Minibinder design against an ADF-H domain-containing protein

The target is an ADF-H domain-containing protein.

Target sequence: MASGVAVDDVCGKEFTVLVRSTPRKYRAIIFKLSDDLSSVCVEKTLPSSNITKCTAQEDWKKFVSELPQNDCRFAVYDFEYQTSEGVSKNRIIFVLWSPESAKIKSKMLYSSSREALVQKLNGVQKEIQATDQDEIEFHNVYQQVVASATHK

Starting binder sequence: SLLRYIANKLFDKLILSIAPEFQKILAKLVEIFGLSREETFEIQNSFFSYIEKEIEKAKKIVDKKVDEIEQ

The predicted pose of the binder on its target:
Amino acid sequence: MASGVAVDDVCGKEFTVLVRSTPRKYRAIIFKLSDDLSSVCVEKTLPSSNITKCTAQEDWKKFVSELPQNDCRFAVYDFEYQTSEGVSKNRIIFVLWSPESAKIKSKMLYSSSREALVQKLNGVQKEIQATDQDEIEFHNVYQQVVASATHK
Amino acid sequence: SLLRYIANKLFDKLILSIAPEFQKILAKLVEIFGLSREETFEIQNSFFSYIEKEIEKAKKIVDKKVDEIEQ
């Protein structure tokens, strides 16, 4: 992997905390490009539902509310879903948030840096991209997660 | 307006397709010629700044057309 944008070591370290914590400490990690655009770093983490006491949909709405309307972000999210048999499961998803009103250069830098970041995040199970509120809406993402699970 | 929404969606598709394709080529240049990370960033930054300017110009032309149609 060869990118002009580096990946800060904290990104992988915080992802390991998300994946290994029992019970889960983080619901999500949000990453951003540094101010000089030279690296991907951790912006913030969001607490797990065992801390928030929120439903899956409520936690997702909180996550979406943290995404800026005029700039891009990467995120990983511990996504809850149910199988056709009603069994609750989780899937670690990677999100590229690339809203239409973000600067074109930002959209390009995030899109071109995506692979570099994902390579540092061992355990991502599904990658999604969203450009507006409809695409990031809970039920649309839920359908994508369920669809990928049934192909296995 | 609906036409402006459609135009913006089409430009976003273009933007999101160009960046990964350029990255694939850039990665090969790094491998073949042994570019440093600083050299790689310079090429990437220069290209994306150039493409941003060209897409902004194209968007202005389309915006004028949308304005003409919606009058």
């Amino acid at each position: 992997m060869a990118s002009g944008v580096a990946v800060d070591d904290v990104c992988g370290k915080e992802f390991t905390v998300l994946v290994r914590s029992t019970p889960r400490k983080y619901r999500a990690i949000i990453f951003k490009l540094s101010d000089d655009l030279s690296s991907v770093c951790v912006e913030k983490t969001l607490p797990s539902s065992n801390i928030t006491k929120c439903t899956a949909q409520e936690d997702w709405k909180k996550f979406v509310s943290e995404l800026p309307q005029n700039d891009c972000r990467f995120a990983v999210y511990d996504f809850e879903y149910q199988t056709s048999e009603g069994v609750s499961k989780n899937r670690i998803i990677f999100v590229l948030w690339s809203p239409e009103s973000a600067k074109i250069k930002s959209k390009m830098l995030y899109s071109s840096s995506r692979e570099a970041l994902v390579q540092k995040l061992n355990g991502v199970q599904k990658e999604i991209q969203a450009t507006d509120q409809d695409e990031i809406e809970f039920h649309n993402v839920y359908q994508q997660v369920v669809a990928s699970a049934t192909h296995k | 307006s609906l036409l402006r929404y459609i135009a913006n969606k089409l430009f976003d598709k273009l933007i999101l397709s160009i960046a990964p394709e350029f990255q694939k080529i850039l990665a090969k240049l790094v491998e073949i010629f042994g570019l440093s990370r600083e050299e790689t960033f310079e090429i990437q930054n220069s290209f994306f700044s150039y493409i941003e300017k060209e897409i902004e110009k194209a968007k202005k032309i389309v915006d004028k057309k949308v304005d003409e149609i919606e009058q």

Every structure and outcome described here comes from computation, and none is measured.

Trial 1 edits the binder from L to F at position 16 and F to L at position 48; it is predicted to bind the target much as before. F16 rests against target S98, Q129 and T131, which leucine only grazes. L48 keeps target M108 and L109 but loses S112. The edits may each be neutral or may offset one another. The starting design remains the baseline, the best design so far, on which each trial builds.

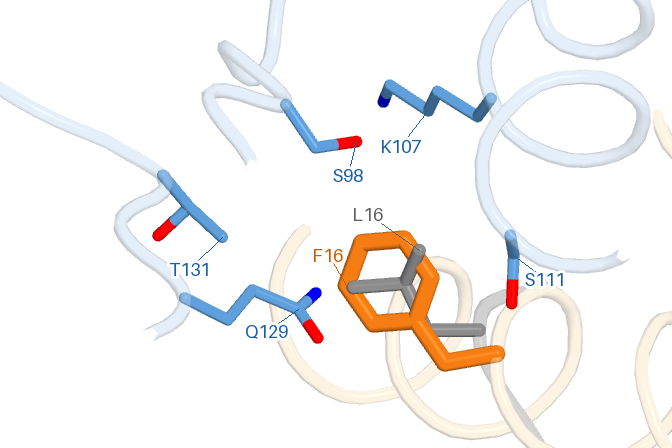
L to F at position 16 near target S98, Q129 and T131, with the old side chain gray, the new one orange and target residues blue. In every panel, a dashed line is a polar contact in that particular model; the text counts only contacts that most of the models share.

Trial 2, D to Q at position 12 with N to M at position 45, is predicted to make the binder more potent than the baseline. D12 forms a salt bridge with target K107 but sits near the like charge of E100. Neutral Q12 avoids that repulsion and hydrogen bonds to target K107 and the S98 backbone. In binder helix 2, M45 trades a hydrogen bond to target K105 for packing against K105 and L109. Either edit could explain the gain, and both enter the baseline.

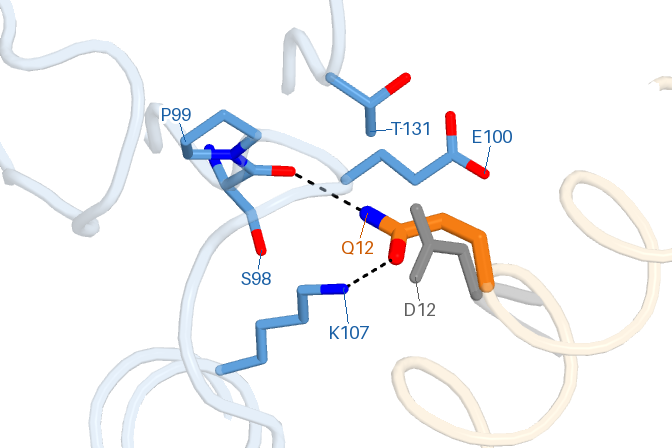
D to Q at position 12, with target S98, E100, K107 and T131.

For the trial 3 variant, I to E at position 18 and F to K at position 41, predicted binding strength shrinks. F41 lies against target G4, V5, L37 and S38, whereas lysine only brushes G4 and L37. E18 loses isoleucine's faint contact with target M108. Removing the aromatic packing is a plausible cause, though the edits are not tested separately.

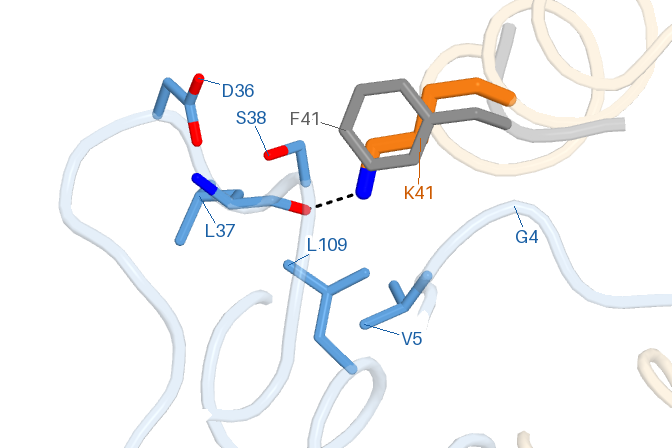
F to K at position 41, with target G4, V5, L37 and S38.

Trial 4, K to Y at position 9 with F to L at position 48, seems to diminish modelled affinity. K9 forms a salt bridge with target D132, while tyrosine finds no stable partner. L48 again loses target S112. Since trial 1 tolerates L48, the lost salt bridge is the likelier cause, although F16 could mask a cost in that earlier pair.

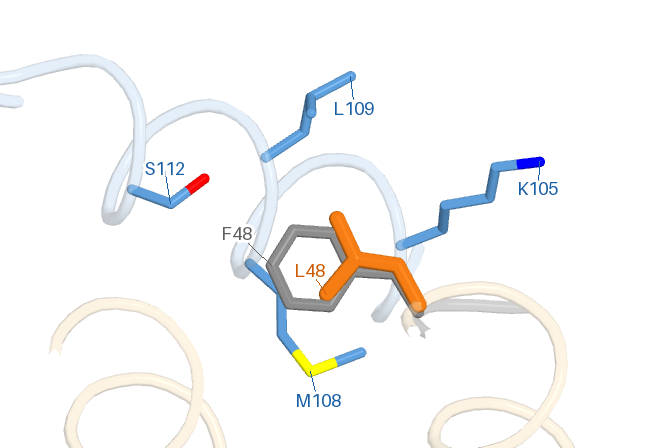
F to L at position 48, with target M108, L109 and S112.

Trial 5 brings R to W at position 37 and F to Y at position 41; the binder is now expected to bind less readily. W37 shifts a hydrogen bond from the backbone of target S3 to that of G4, and touches S38 instead of A6. Y41 hydrogen bonds to the target D36 backbone but gives up V5 and S38. The new contacts apparently do not repay the disturbed fit along these loops.

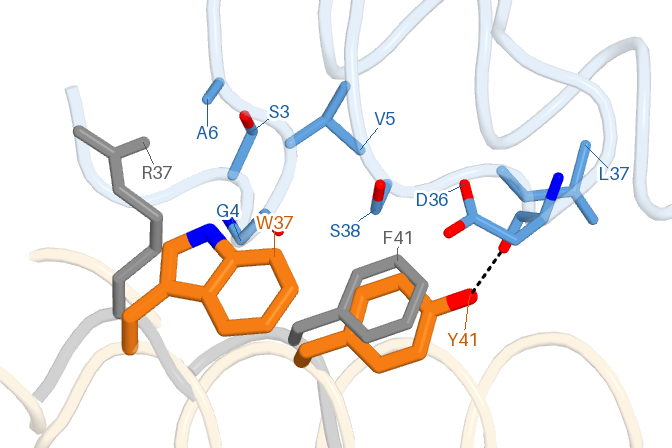
R to W at position 37 and F to Y at position 41, with target S3 to A6 and D36 to S38.

Trial 6, P to V at position 20, is predicted to leave the binder about as potent as the baseline. Both side chains only skim target S111, so this helix 1 position appears peripheral. The baseline keeps proline.

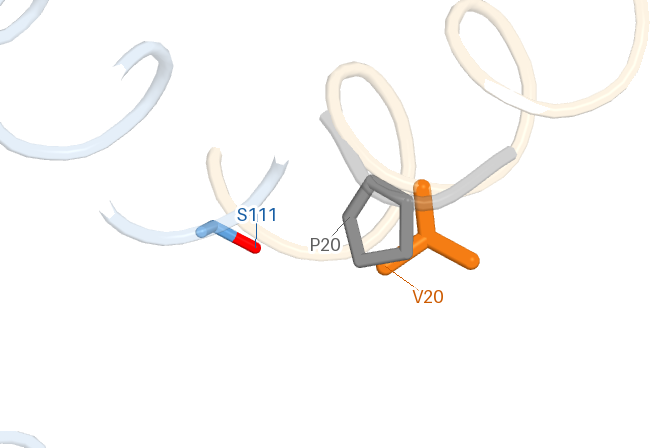
P to V at position 20, beside target S111.

For the trial 7 variant, Q to G at position 23 and R to E at position 37, computed binding strength falls. Glycine gives up a hydrogen bond to the target A2 backbone and packing against S112. E37 retains none of arginine's contacts with target S3, G4 and A6, and binder T40 and F41 also lose target G4. Together the edits appear to loosen the hold on the target's N-terminal loop.

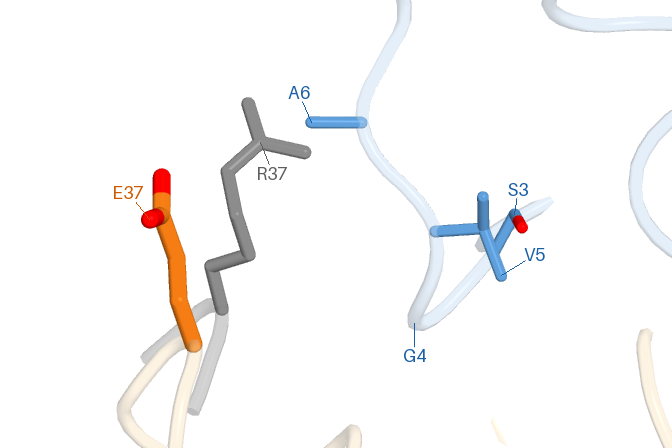
R to E at position 37, with target S3, G4, V5 and A6.

Trial 8, I to V at position 51, seems to leave predicted affinity intact. Valine is one carbon smaller but still meets target M108, which suggests that a smaller hydrophobic side chain suffices. The baseline keeps isoleucine.

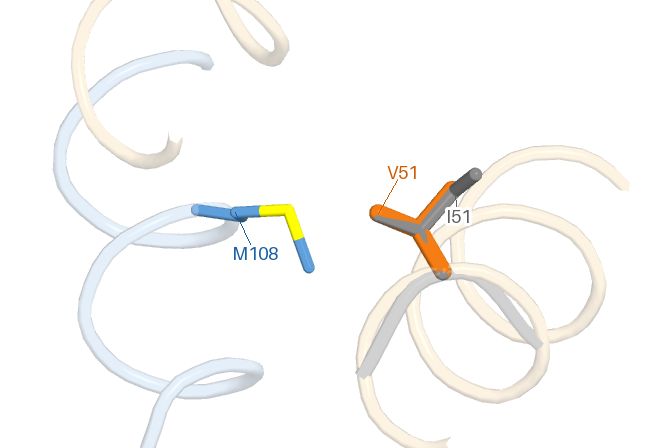
I to V at position 51, beside target M108.

Trial 9 changes E to L at position 52; the binder is now predicted to bind far less readily. E52 lies against target I104 and K105 and hydrogen bonds to their backbone, while leucine keeps only the I104 packing. These residues begin a target helix, where exposed backbone amides and the helix dipole favor a carboxylate. Glutamate probably caps that helix, which leucine cannot do.

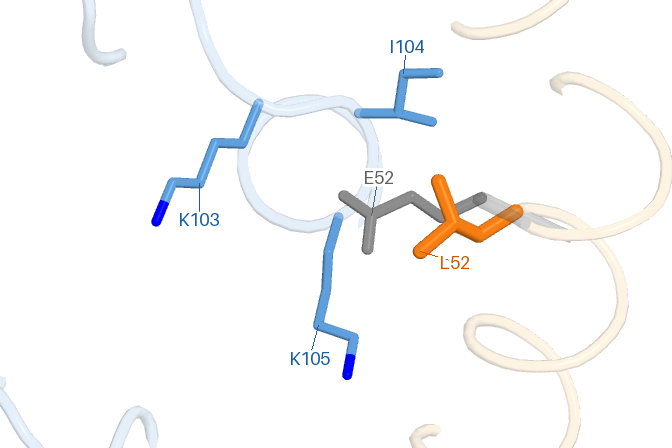
E to L at position 52, with target K103, I104 and K105.

Trial 10, N to K at position 8 with Q to F at position 23, is expected to render the binder far less potent than the baseline. K8 makes fuller contact with target E100, without a salt bridge. F23 leans on target A2 and S3 but loses the A2 backbone hydrogen bond and the S112 contact. A bulky nonpolar ring may suit this polar site poorly, though a cost from K8 cannot be excluded.

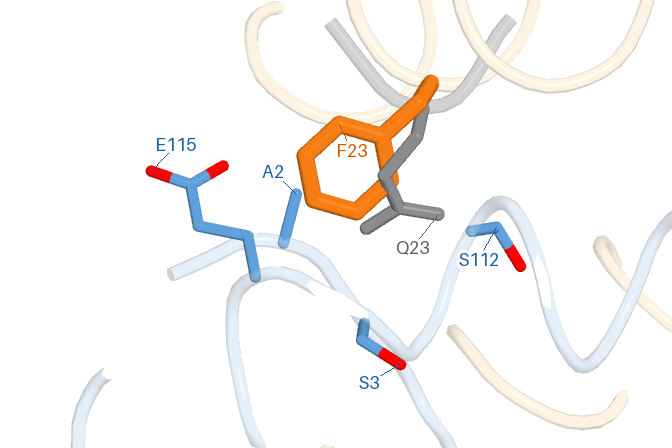
Q to F at position 23, with target A2, S3 and S112.

For the trial 11 variant, I to E at position 51 and E to M at position 52, modelled binding strength drops sharply. Like leucine, M52 touches target I104 but loses the backbone hydrogen bonds. E51 still meets target M108, placing a charge against a nonpolar side chain. A glutamate one position earlier apparently cannot replace the cap, and may carry its own cost.

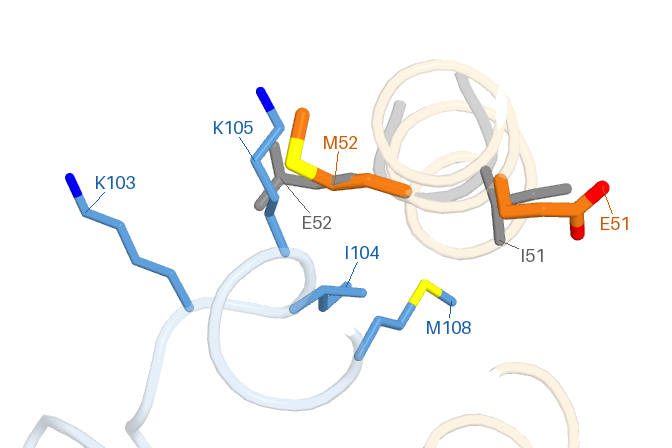
I to E at position 51 and E to M at position 52, with target I104, K105 and M108.

Trial 12, Q to R at position 44, seems to enhance predicted affinity. Q44 hydrogen bonds to the target G4 backbone, whereas the longer arginine bonds to S112 and S113 on the target helix. Its guanidinium group is a good donor for serine hydroxyls, which may explain the gain. Meanwhile, binder P20 settles against target S111, and binder Q23 moves its hydrogen bond to the target S3 backbone. R44 joins the baseline.

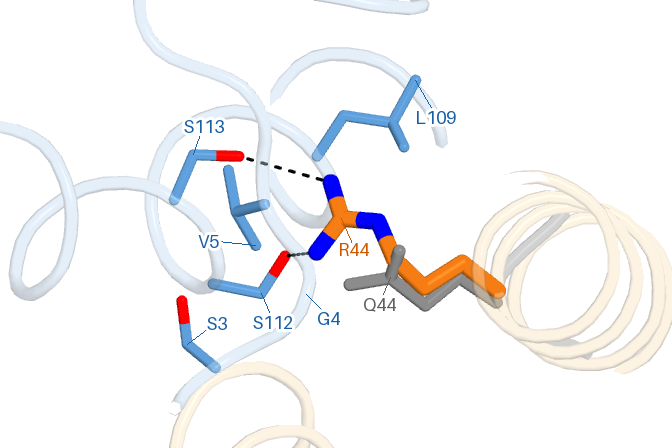
Q to R at position 44, with target G4, S112 and S113.

Trial 13 changes Q to N at position 23; the binder is now expected to bind much less readily. Asparagine keeps the amide and the contact with target S112, but loses the hydrogen bond to the S3 backbone, probably because it is too short. Binder I15 and P20 also lose their packing against target M108 and S111, respectively. New contacts from binder R37 and R44 to the target's N-terminal loop evidently do not compensate.

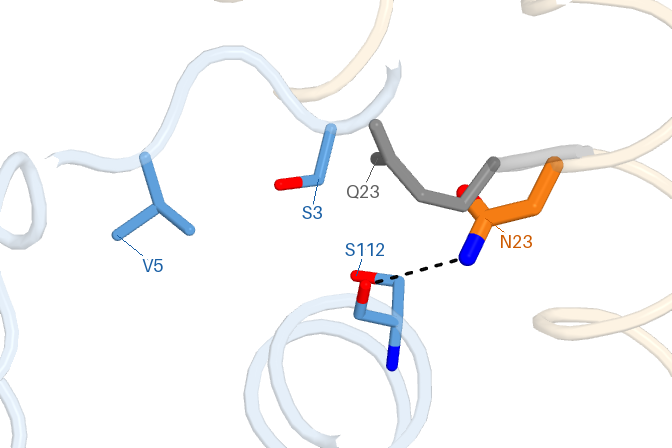
Q to N at position 23, with target S3, V5 and S112.

Trial 14, A to G at position 19, is predicted to leave potency close to the baseline. Without the methyl group, the position hardly reaches target M108. Binder I15 also loses M108, but binder I18 gains it, perhaps making up the difference. Alanine stays.

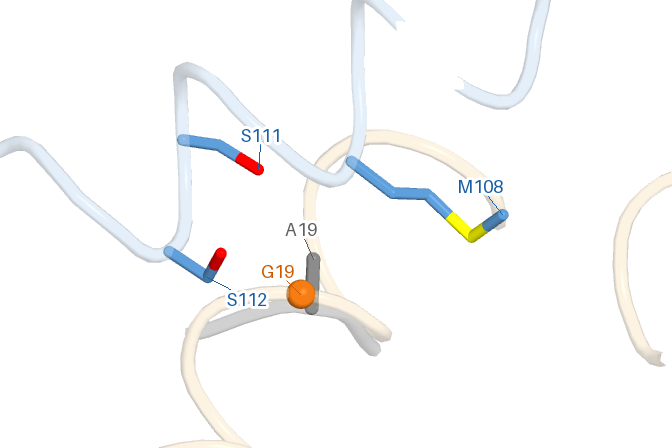
A to G at position 19, with target M108, S111 and S112.

For the trial 15 variant, S to D at position 49, computed binding strength holds about steady. A hydrogen bond to target K105 becomes a salt bridge with added packing, while binder I15 loses target M108. The contacts do not clearly explain why the charge pair brings no gain. Serine stays.

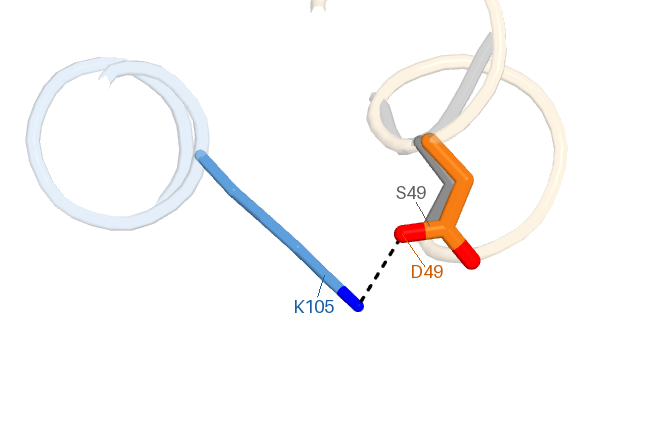
S to D at position 49, beside target K105.

Trial 16, Q to D at position 12, seems to leave modelled affinity essentially intact. Restoring aspartate brings back the salt bridge with target K107 and the nearby like charge of E100, and removes the S98 hydrogen bond. This suggests that M45 supplies much of the gain in trial 2, although R44 is now present and could alter the comparison. The baseline keeps Q12.

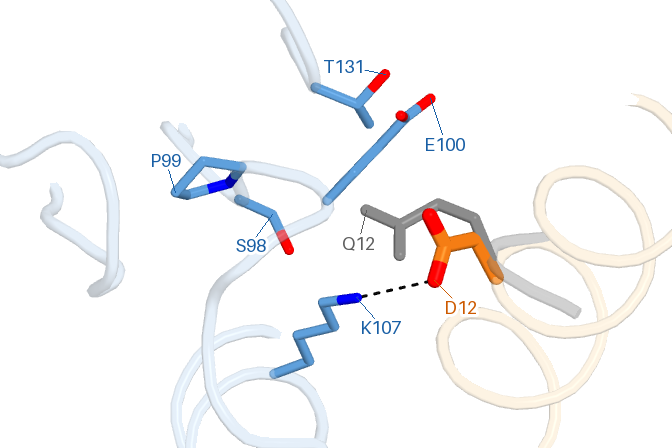
Q to D at position 12, with target S98, E100, K107 and T131.

The best design overall carries D to Q at position 12, N to M at position 45 and Q to R at position 44. It is predicted to bind far better than the starting design, with a confidently modelled interface.

Final binder sequence: SLLRYIANKLFQKLILSIAPEFQKILAKLVEIFGLSREETFEIRMSFFSYIEKEIEKAKKIVDKKVDEIEQ

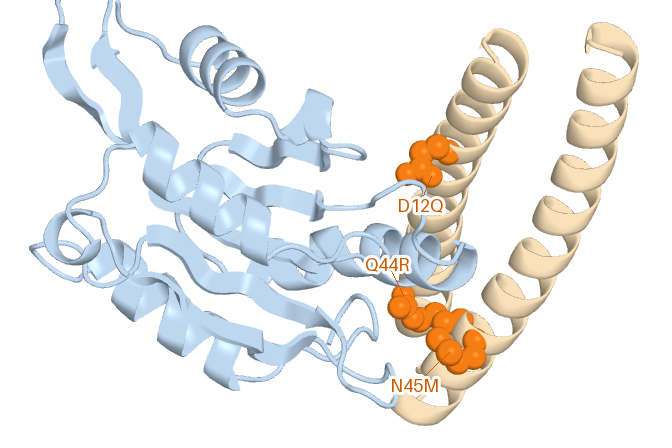
The final complex, with the target pale blue, the binder pale orange and the edited side chains Q12, M45 and R44 as orange spheres.

The predictions favor a binder that covers target I104, M108 and L109 with nonpolar side chains, here I15, A19, M45, F48, I51 and I55, and surrounds them with well-placed hydrogen bonds. The clearest preferences are glutamate at binder position 52 for the backbone at the start of the target helix, glutamine at 23 for the target's N-terminal loop, and arginine at 44 for target S112 and S113. Paired edits give less direct support for methionine at binder position 45, lysine at 9, arginine at 37 and phenylalanine at 41.

Binder positions 12, 19, 20, 49 and 51 accept the alternatives tried singly with little predicted change, and an added salt bridge need not help. The predictions chiefly argue against a hydrophobic residue at position 52, a shorter or aromatic side chain at 23, and edits that loosen the contacts of positions 37 and 41 with the target loops.